Target: Peptidase S24-like protein from Frankiaceae.

Target sequence: MSAPDGPALGGCDRGRLIASEQLADRFPAFWQPTPVSPSFSPRAVSVRGESMRPTLRDGDACLVLWGLPPRPGDVVVARLPERGLGVKRAEFADPDGSWWLRSDNVGVGTDSATFGMVPAADILGRVVVRYWPRPRVLRRRRVRL

Starting binder sequence: SDELKVINERIMDLRLEDGTTSRFEAIEGLEEDKPPKTIKVELINVKGEVVATYILEVEEMER

This is the structural model for those sequences.
Amino acid sequence: MSAPDGPALGGCDRGRLIASEQLADRFPAFWQPTPVSPSFSPRAVSVRGESMRPTLRDGDACLVLWGLPPRPGDVVVARLPERGLGVKRAEFADPDGSWWLRSDNVGVGTDSATFGMVPAADILGRVVVRYWPRPRVLRRRRVRL
Amino acid sequence: SDELKVINERIMDLRLEDGTTSRFEAIEGLEEDKPPKTIKVELINVKGEVVATYILEVEEMER
Repeated sequence: MSAPDGPALGGCDRGRLIASEQLADRFPAFWQPTPVSPSFSPRAVSVRGESMRPTLRDGDACLVLWGLPPRPGDVVVARLPERGLGVKRAEFADPDGSWWLRSDNVGVGTDSATFGMVPAADILGRVVVRYWPRPRVLRRRRVRL
Repeated sequence: SDELKVINERIMDLRLEDGTTSRFEAIEGLEEDKPPKTIKVELINVKGEVVATYILEVEEMER
């Protein structure tokens, strides 16, 4: 009786993914069953600073869906010019797909009023829930001016 | 719209607009005055099957 060609269920490499975006060993899912939702992956992040008050406070822990594109008013993780990764609100996009990003706390931190539109490729994921200290869905917020 | 269901103090389900669920559970660092250090996240399809599992450590995003 020949062995099945599928992945062995006793191993640790099936269906398991450990992601640390910067320092992770690559743990590809090469023996993993095809995932149903391949367009995003979850990450857990801690917010630092006060630029997103009152929506998020320093130390809040959030779930981010990495790879999920923003909708107007979503809170996002983005690669900010010369500052690395930050959390901002994606207010609107230009026709070329770039986004105007704003701090929720007016006047705190830098945002698109300082560095301009951010390319779509630098919008890395949608921040969807604060799970600590108290669980709360991060609602879309449109500021009309 | 996305919906959050709190199962208990350690487990929450986030149901996405496409009907899939992300279930996340704090599995390490369960002290009340600090965020959990390690989170397990399961992606669950509309049939209720777990299709991916992640073990995540919290990352800092903004200074």

All structures and binding outcomes described here are computed predictions, with no experimental measurement behind them.

## Variant 1: E57F

E57F, in strand 5 of the binder, ranked about level with the starting sequence and was not retained. The glutamate had only grazed target A44. The phenylalanine variant could not be modelled reliably in the complex, so its contacts offered no explanation.

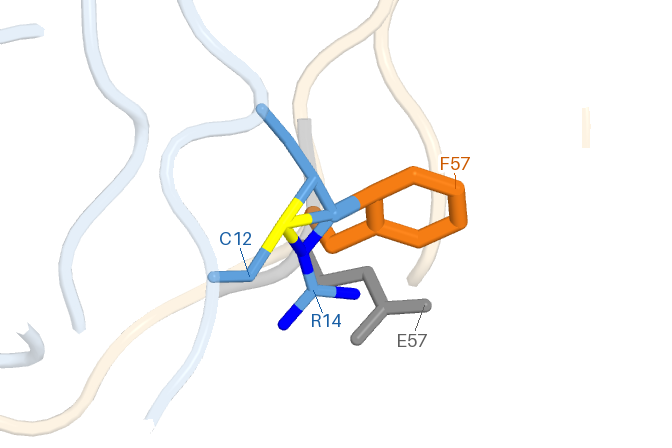
E57F near target C12 and R14, with the old side chain in gray, the new one in orange and target residues in blue. Throughout, dashed lines are the polar contacts of just the one model drawn; the discussion ignores those that don't recur across predictions.

## Variant 2: V58L

Predicted binding was stronger with V58L, in the loop between binder strands 5 and 6, and this variant became the parent sequence. Leucine preserved the valine's contacts with target A44, V45 and S46 and also reached A61, suggesting that the longer side chain covered this nonpolar patch more fully. Elsewhere, binder I55 gained backbone hydrogen bonding with target R16, and binder E59 met target R14.

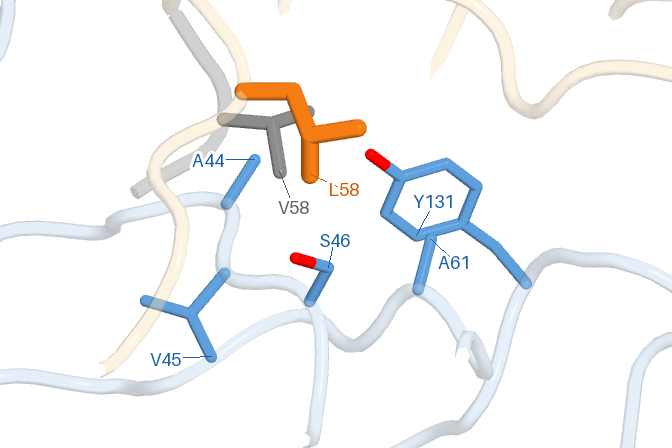
V58L with target A44, V45, S46, A61 and Y131.

## Variant 3: E59L

E59L, in binder strand 6, was predicted to destabilize the complex and was discarded. The glutamate had formed a salt bridge with target R14 and paired with the backbone of target A44 and S46. Leucine touched target V45 but lost the salt bridge and the S46 pairing, while binder I55 lost its bond to target R16. Disturbed backbone pairing may have mattered more than the missing charge.

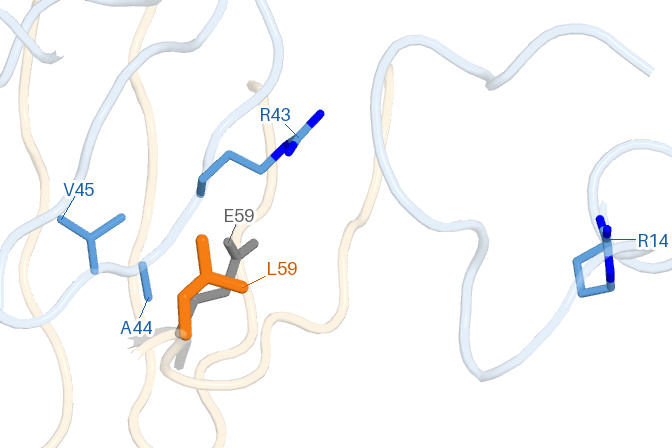
E59L beside target R14, R43, A44 and V45.

## Variant 4: L4Y

The ranking was essentially unchanged by L4Y, in binder strand 1, so leucine stayed. It had rested against target V129, P135, R136 and V137, of which tyrosine retained only V137. The binder shifted, and its E17 gained a salt bridge with target R126 while its D2 lost one with target R71. Gains and losses may have offset each other.

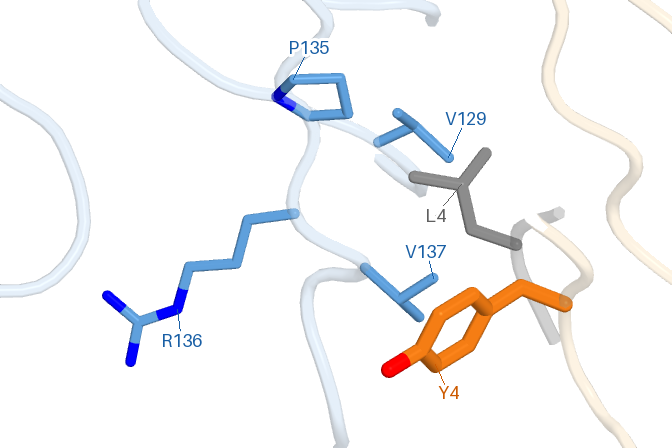
L4Y with target V129, P135, R136 and V137.

## Variant 5: Y54W

Y54W, in binder strand 5, ranked higher and was carried forward. Tyrosine had contacted target L17, S41 and P42, whereas tryptophan lay against L17, W31 and P42. The broader ring plausibly suited these hydrophobic neighbours. However, the binder also moved and gave up contacts with target R71, V128 and V129, so the effect may not have been purely local.

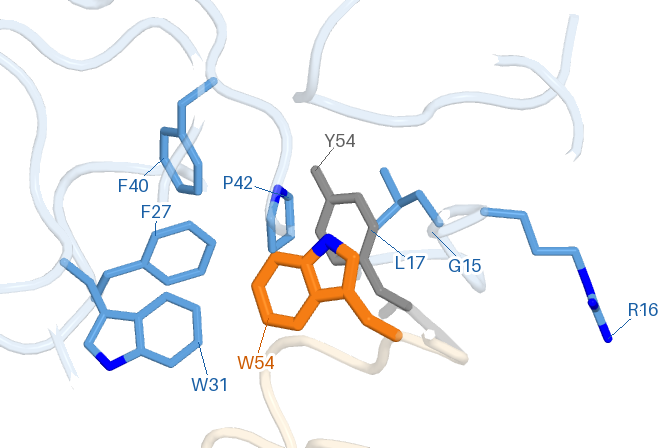
Y54W among target residues including L17, F27, W31, F40 and P42.

## Variant 6: E17D

Shortening an acidic binder loop residue through E17D weakened predicted binding, and the parent sequence was kept. Glutamate had made marginal contact with target R139, and aspartate had no consistent partner. Because binder E17 had formed salt bridges with target arginines in earlier models, reduced reach was a possible cause, although the immediate contact change was too small to establish it.

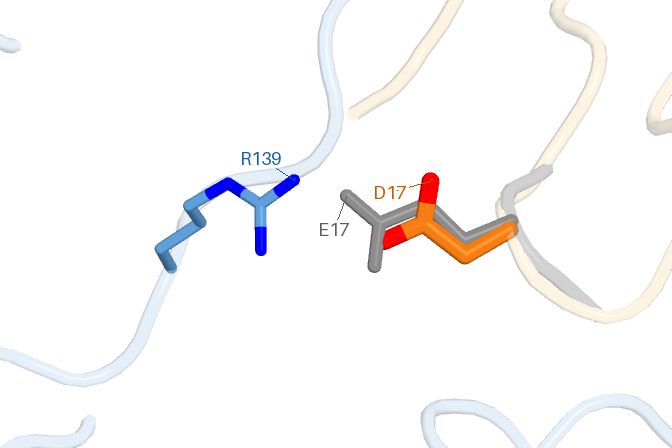
E17D near target R139.

## Variant 7: L56Q

L56Q, in binder strand 5, was inferior by the score and was dropped. Leucine had touched target G15, P42, R43 and A44, but glutamine kept only P42 and R43. A polar amide is costly to bury without hydrogen-bond partners, which may explain why contacts gained elsewhere, including a salt bridge from binder E17 to target R71, did not compensate.

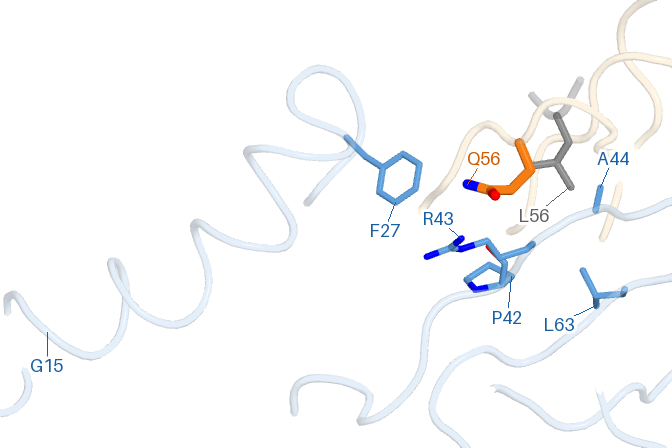
L56Q with target G15, F27, P42, R43, A44 and L63.

## Variant 8: R63A

R63A, at the binder's C terminus, was predicted to stabilize the complex and entered the parent sequence. Arginine had only brushed target L85. Alanine used its backbone to hydrogen-bond with target S51 and the backbone of target R48. Removing a long, positive side chain probably let the terminus settle into this arginine-bearing region. Binder L4, L14 and E17 also recovered contacts with target V129, V128 and R71, respectively.

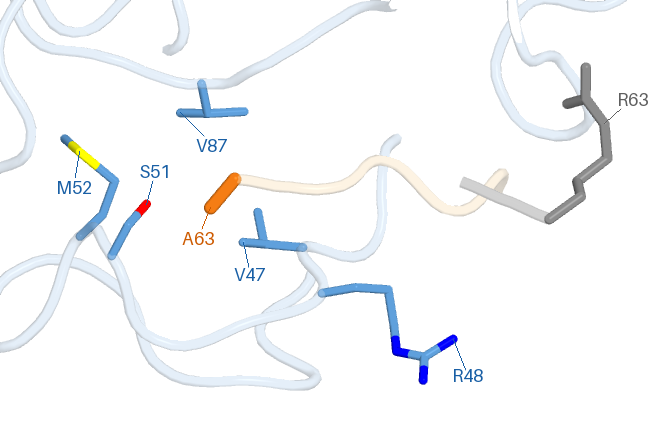
R63A, with the old binder superimposed on the new pose, near target V47, R48, S51, M52 and V87.

## Variant 9: W54Q

W54Q, in binder strand 5, ranked lower than the parent sequence, so tryptophan was retained. Its ring had contacted target L17, P38 and P42, while glutamine met target W31 and P42 in a shifted pose. Together with Y54W, this suggested that a broad hydrophobic surface mattered more here than simply reaching target W31.

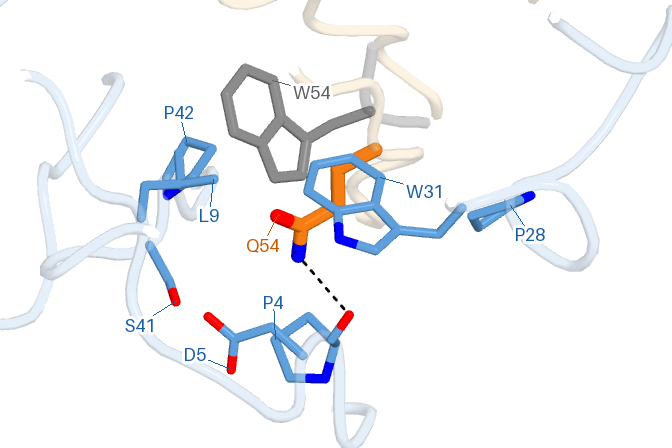
W54Q among target residues including P28, W31, S41 and P42.

## Variant 10: D2M

D2M, in the binder's N-terminal loop, was superior by the score and was adopted. Aspartate had made only glancing contact with target V137, whereas methionine settled against target V128. A flexible, nonpolar side chain presumably matched this valine-rich surface better than a carboxylate did. Binder F24 also regained contact with target Y131.

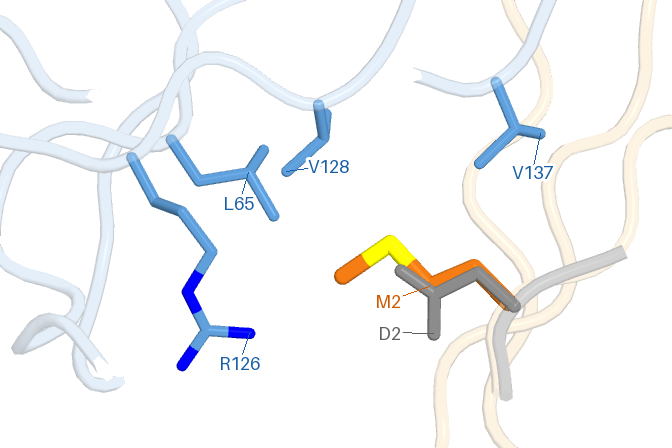
D2M with target L65, R126, V128 and V137.

## Variant 11: L14M

L14M, in binder strand 2, was expected to hurt binding and was not kept. Leucine had spanned target V128 and V129, but methionine reached only V129. Binder L16, E17 and F24 also lost their respective contacts with target F40, R71 and Y131, although binder M2 gained target V137. Both side chains are hydrophobic, so leucine's branched shape was the likelier advantage.

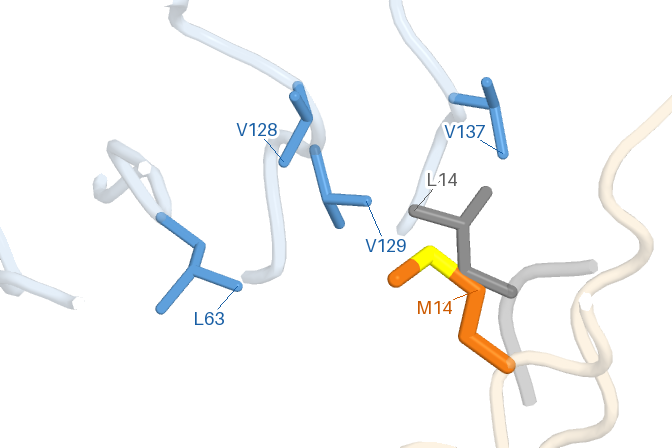
L14M beside target L63, V128, V129 and V137.

## Variant 12: F24I

With F24I, in binder strand 3, predicted binding was stronger, giving a new parent sequence. Phenylalanine had contacted target L63 and Y131, and isoleucine kept only L63. Binder M2 and I39 gained contacts with target V137 and A44, respectively, while binder P36 lost a backbone hydrogen bond to target Y131. The local contacts did not explain the gain, though a smaller side chain may have let other residues fit more closely.

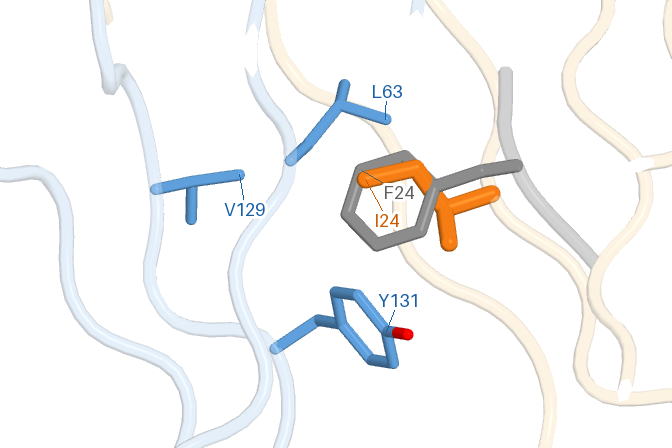
F24I with target L63, V129 and Y131.

## Variant 13: D33G

The binder loop edit D33G made no appreciable difference to the ranking and was left out. Aspartate and glycine each only skimmed target W132, suggesting that the side chain contributed little at this edge of the interface.

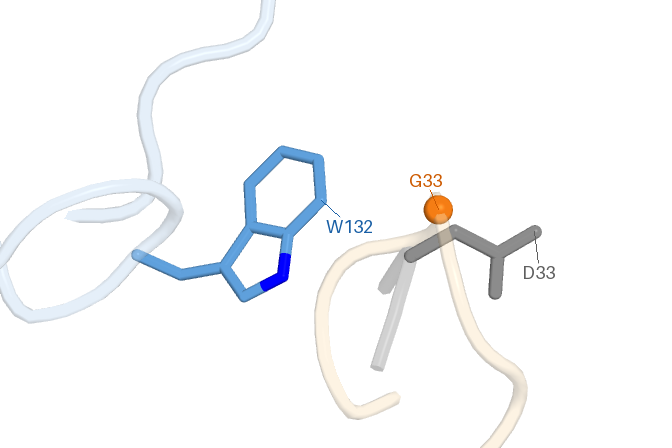
D33G near target W132.

## Variant 14: E62Q

E62Q, in binder strand 6, was comparable to the parent sequence by the score and was not adopted. Both residues paired with the backbone of target V87. Glutamine additionally leaned against target R48 and hydrogen-bonded to its backbone. A new polar contact often just replaces one with water, which could explain the lack of benefit.

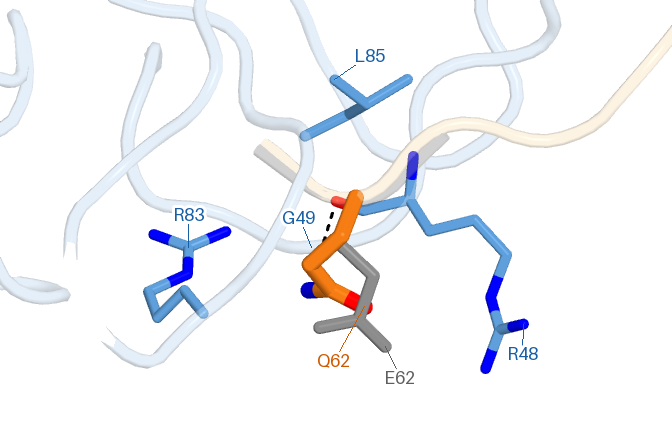
E62Q with target R48, G49, R83 and L85.

## Variant 15: E57M

Predicted binding stayed about the same with E57M, in binder strand 5, and glutamate remained. Both residues were at the limit of contact with target A44, and methionine also grazed target R14. Binder E59 gained a salt bridge with that arginine to no evident advantage. Alongside E57F, this suggested a tolerant, peripheral position.

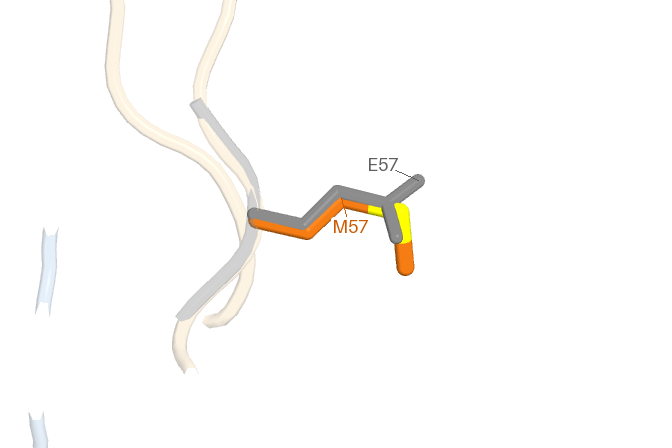
E57M, with no target residue close enough to be drawn.

## Variant 16: E59S

E59S, in binder strand 6, was expected neither to help nor to hurt and was not carried forward. Serine preserved the glutamate's backbone hydrogen bonds with target A44 and S46. The charge thus appeared dispensable in this parent sequence, which lacked the salt bridge to target R14. The contrast with E59L was consistent with a need for intact strand pairing.

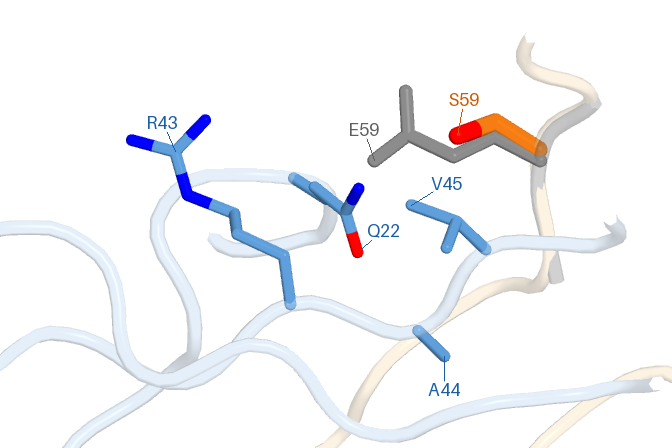
E59S beside target Q22, R43, A44 and V45.

## Variant 17: L56V

L56V, in binder strand 5, ranked alongside the parent sequence, which was kept. Valine maintained the leucine's contacts with target P42 and R43 and added A44. Given the lower rank of L56Q, nonpolar character seemed more important here than side-chain length.

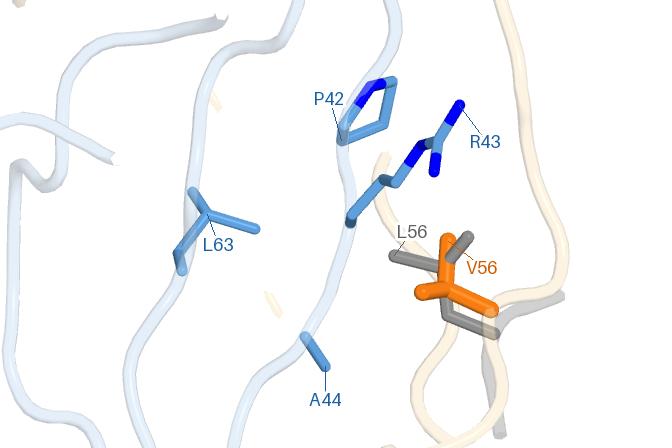
L56V with target P42, R43, A44 and L63.

## Variant 18: L58Y

The predicted stability of the complex was little changed by the binder loop edit L58Y, and leucine stayed. Both residues lay against target A44, V45 and S46. The site apparently favored something larger than valine and had room for a ring, but gained nothing further from it.

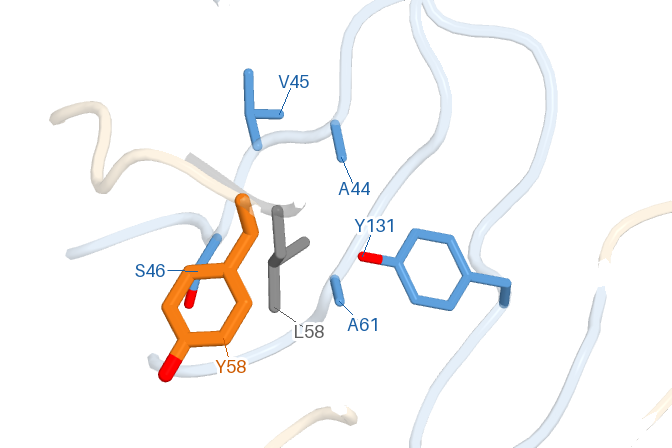
L58Y near target A44, V45, S46, A61 and Y131.

## Variant 19: E60Q

E60Q, in binder strand 6, left the ranking much as it was and was not retained. Glutamine still rested against target R48 but lacked the glutamate's salt bridge to it, implying that this charge pair added little beyond the contact itself.

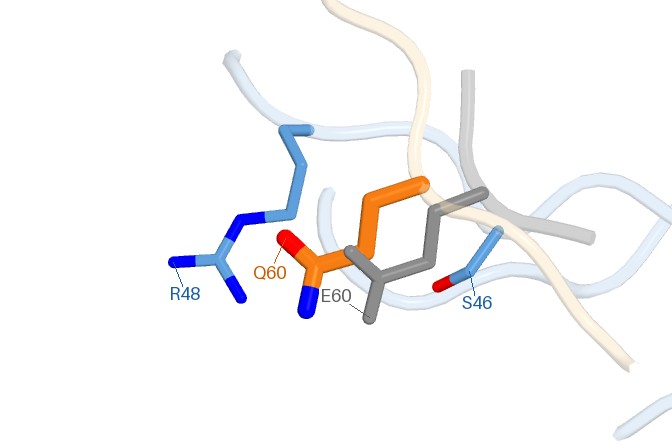
E60Q with target S46 and R48.

## Final design and target preferences

The best design combined D2M, F24I, Y54W, V58L and R63A. It ranked far higher than the starting sequence, and its interface was predicted with confidence.

Final binder sequence: SMELKVINERIMDLRLEDGTTSRIEAIEGLEEDKPPKTIKVELINVKGEVVATWILELEEMEA

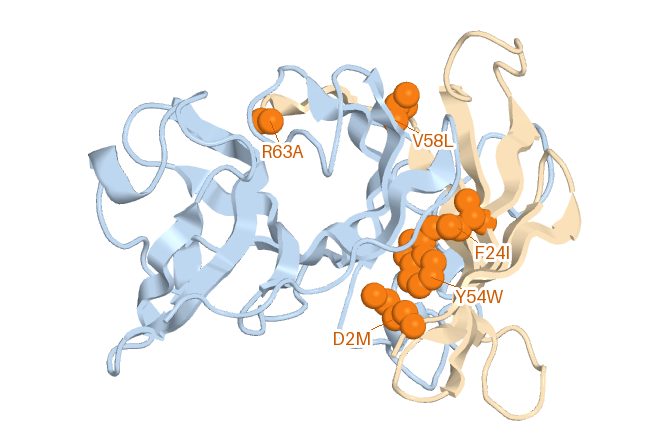
The whole final complex, with the target in pale blue, the binder in pale orange and side chains that differ from the start as orange spheres.

The predictions favored a binder whose residues 59 to 63 paired with the backbone of target A44, S46, R48 and V87. Within that stretch, binder M61, which was never varied, sat among target V45, W66, V77, L85 and V87, and a small alanine was preferred to arginine at binder position 63.

Hydrophobic side chains appeared to carry most of the remaining interface. Along target P38 to S46, the predictions favored tryptophan at binder position 54, leucine or valine at 56, and leucine or tyrosine at 58. Around target L63, V128 and V129, they favored methionine at binder position 2, leucine at 14 and isoleucine at 24. Glutamate was preferred at binder position 17, within reach of target R71, whereas the charges at binder positions 33, 57, 59, 60 and 62 could each be removed without clear cost. By these predictions, the binder edits to avoid were polar glutamine at 54 or 56, unbranched methionine at 14, the shorter aspartate at 17, and leucine at 59, which came with disrupted backbone pairing.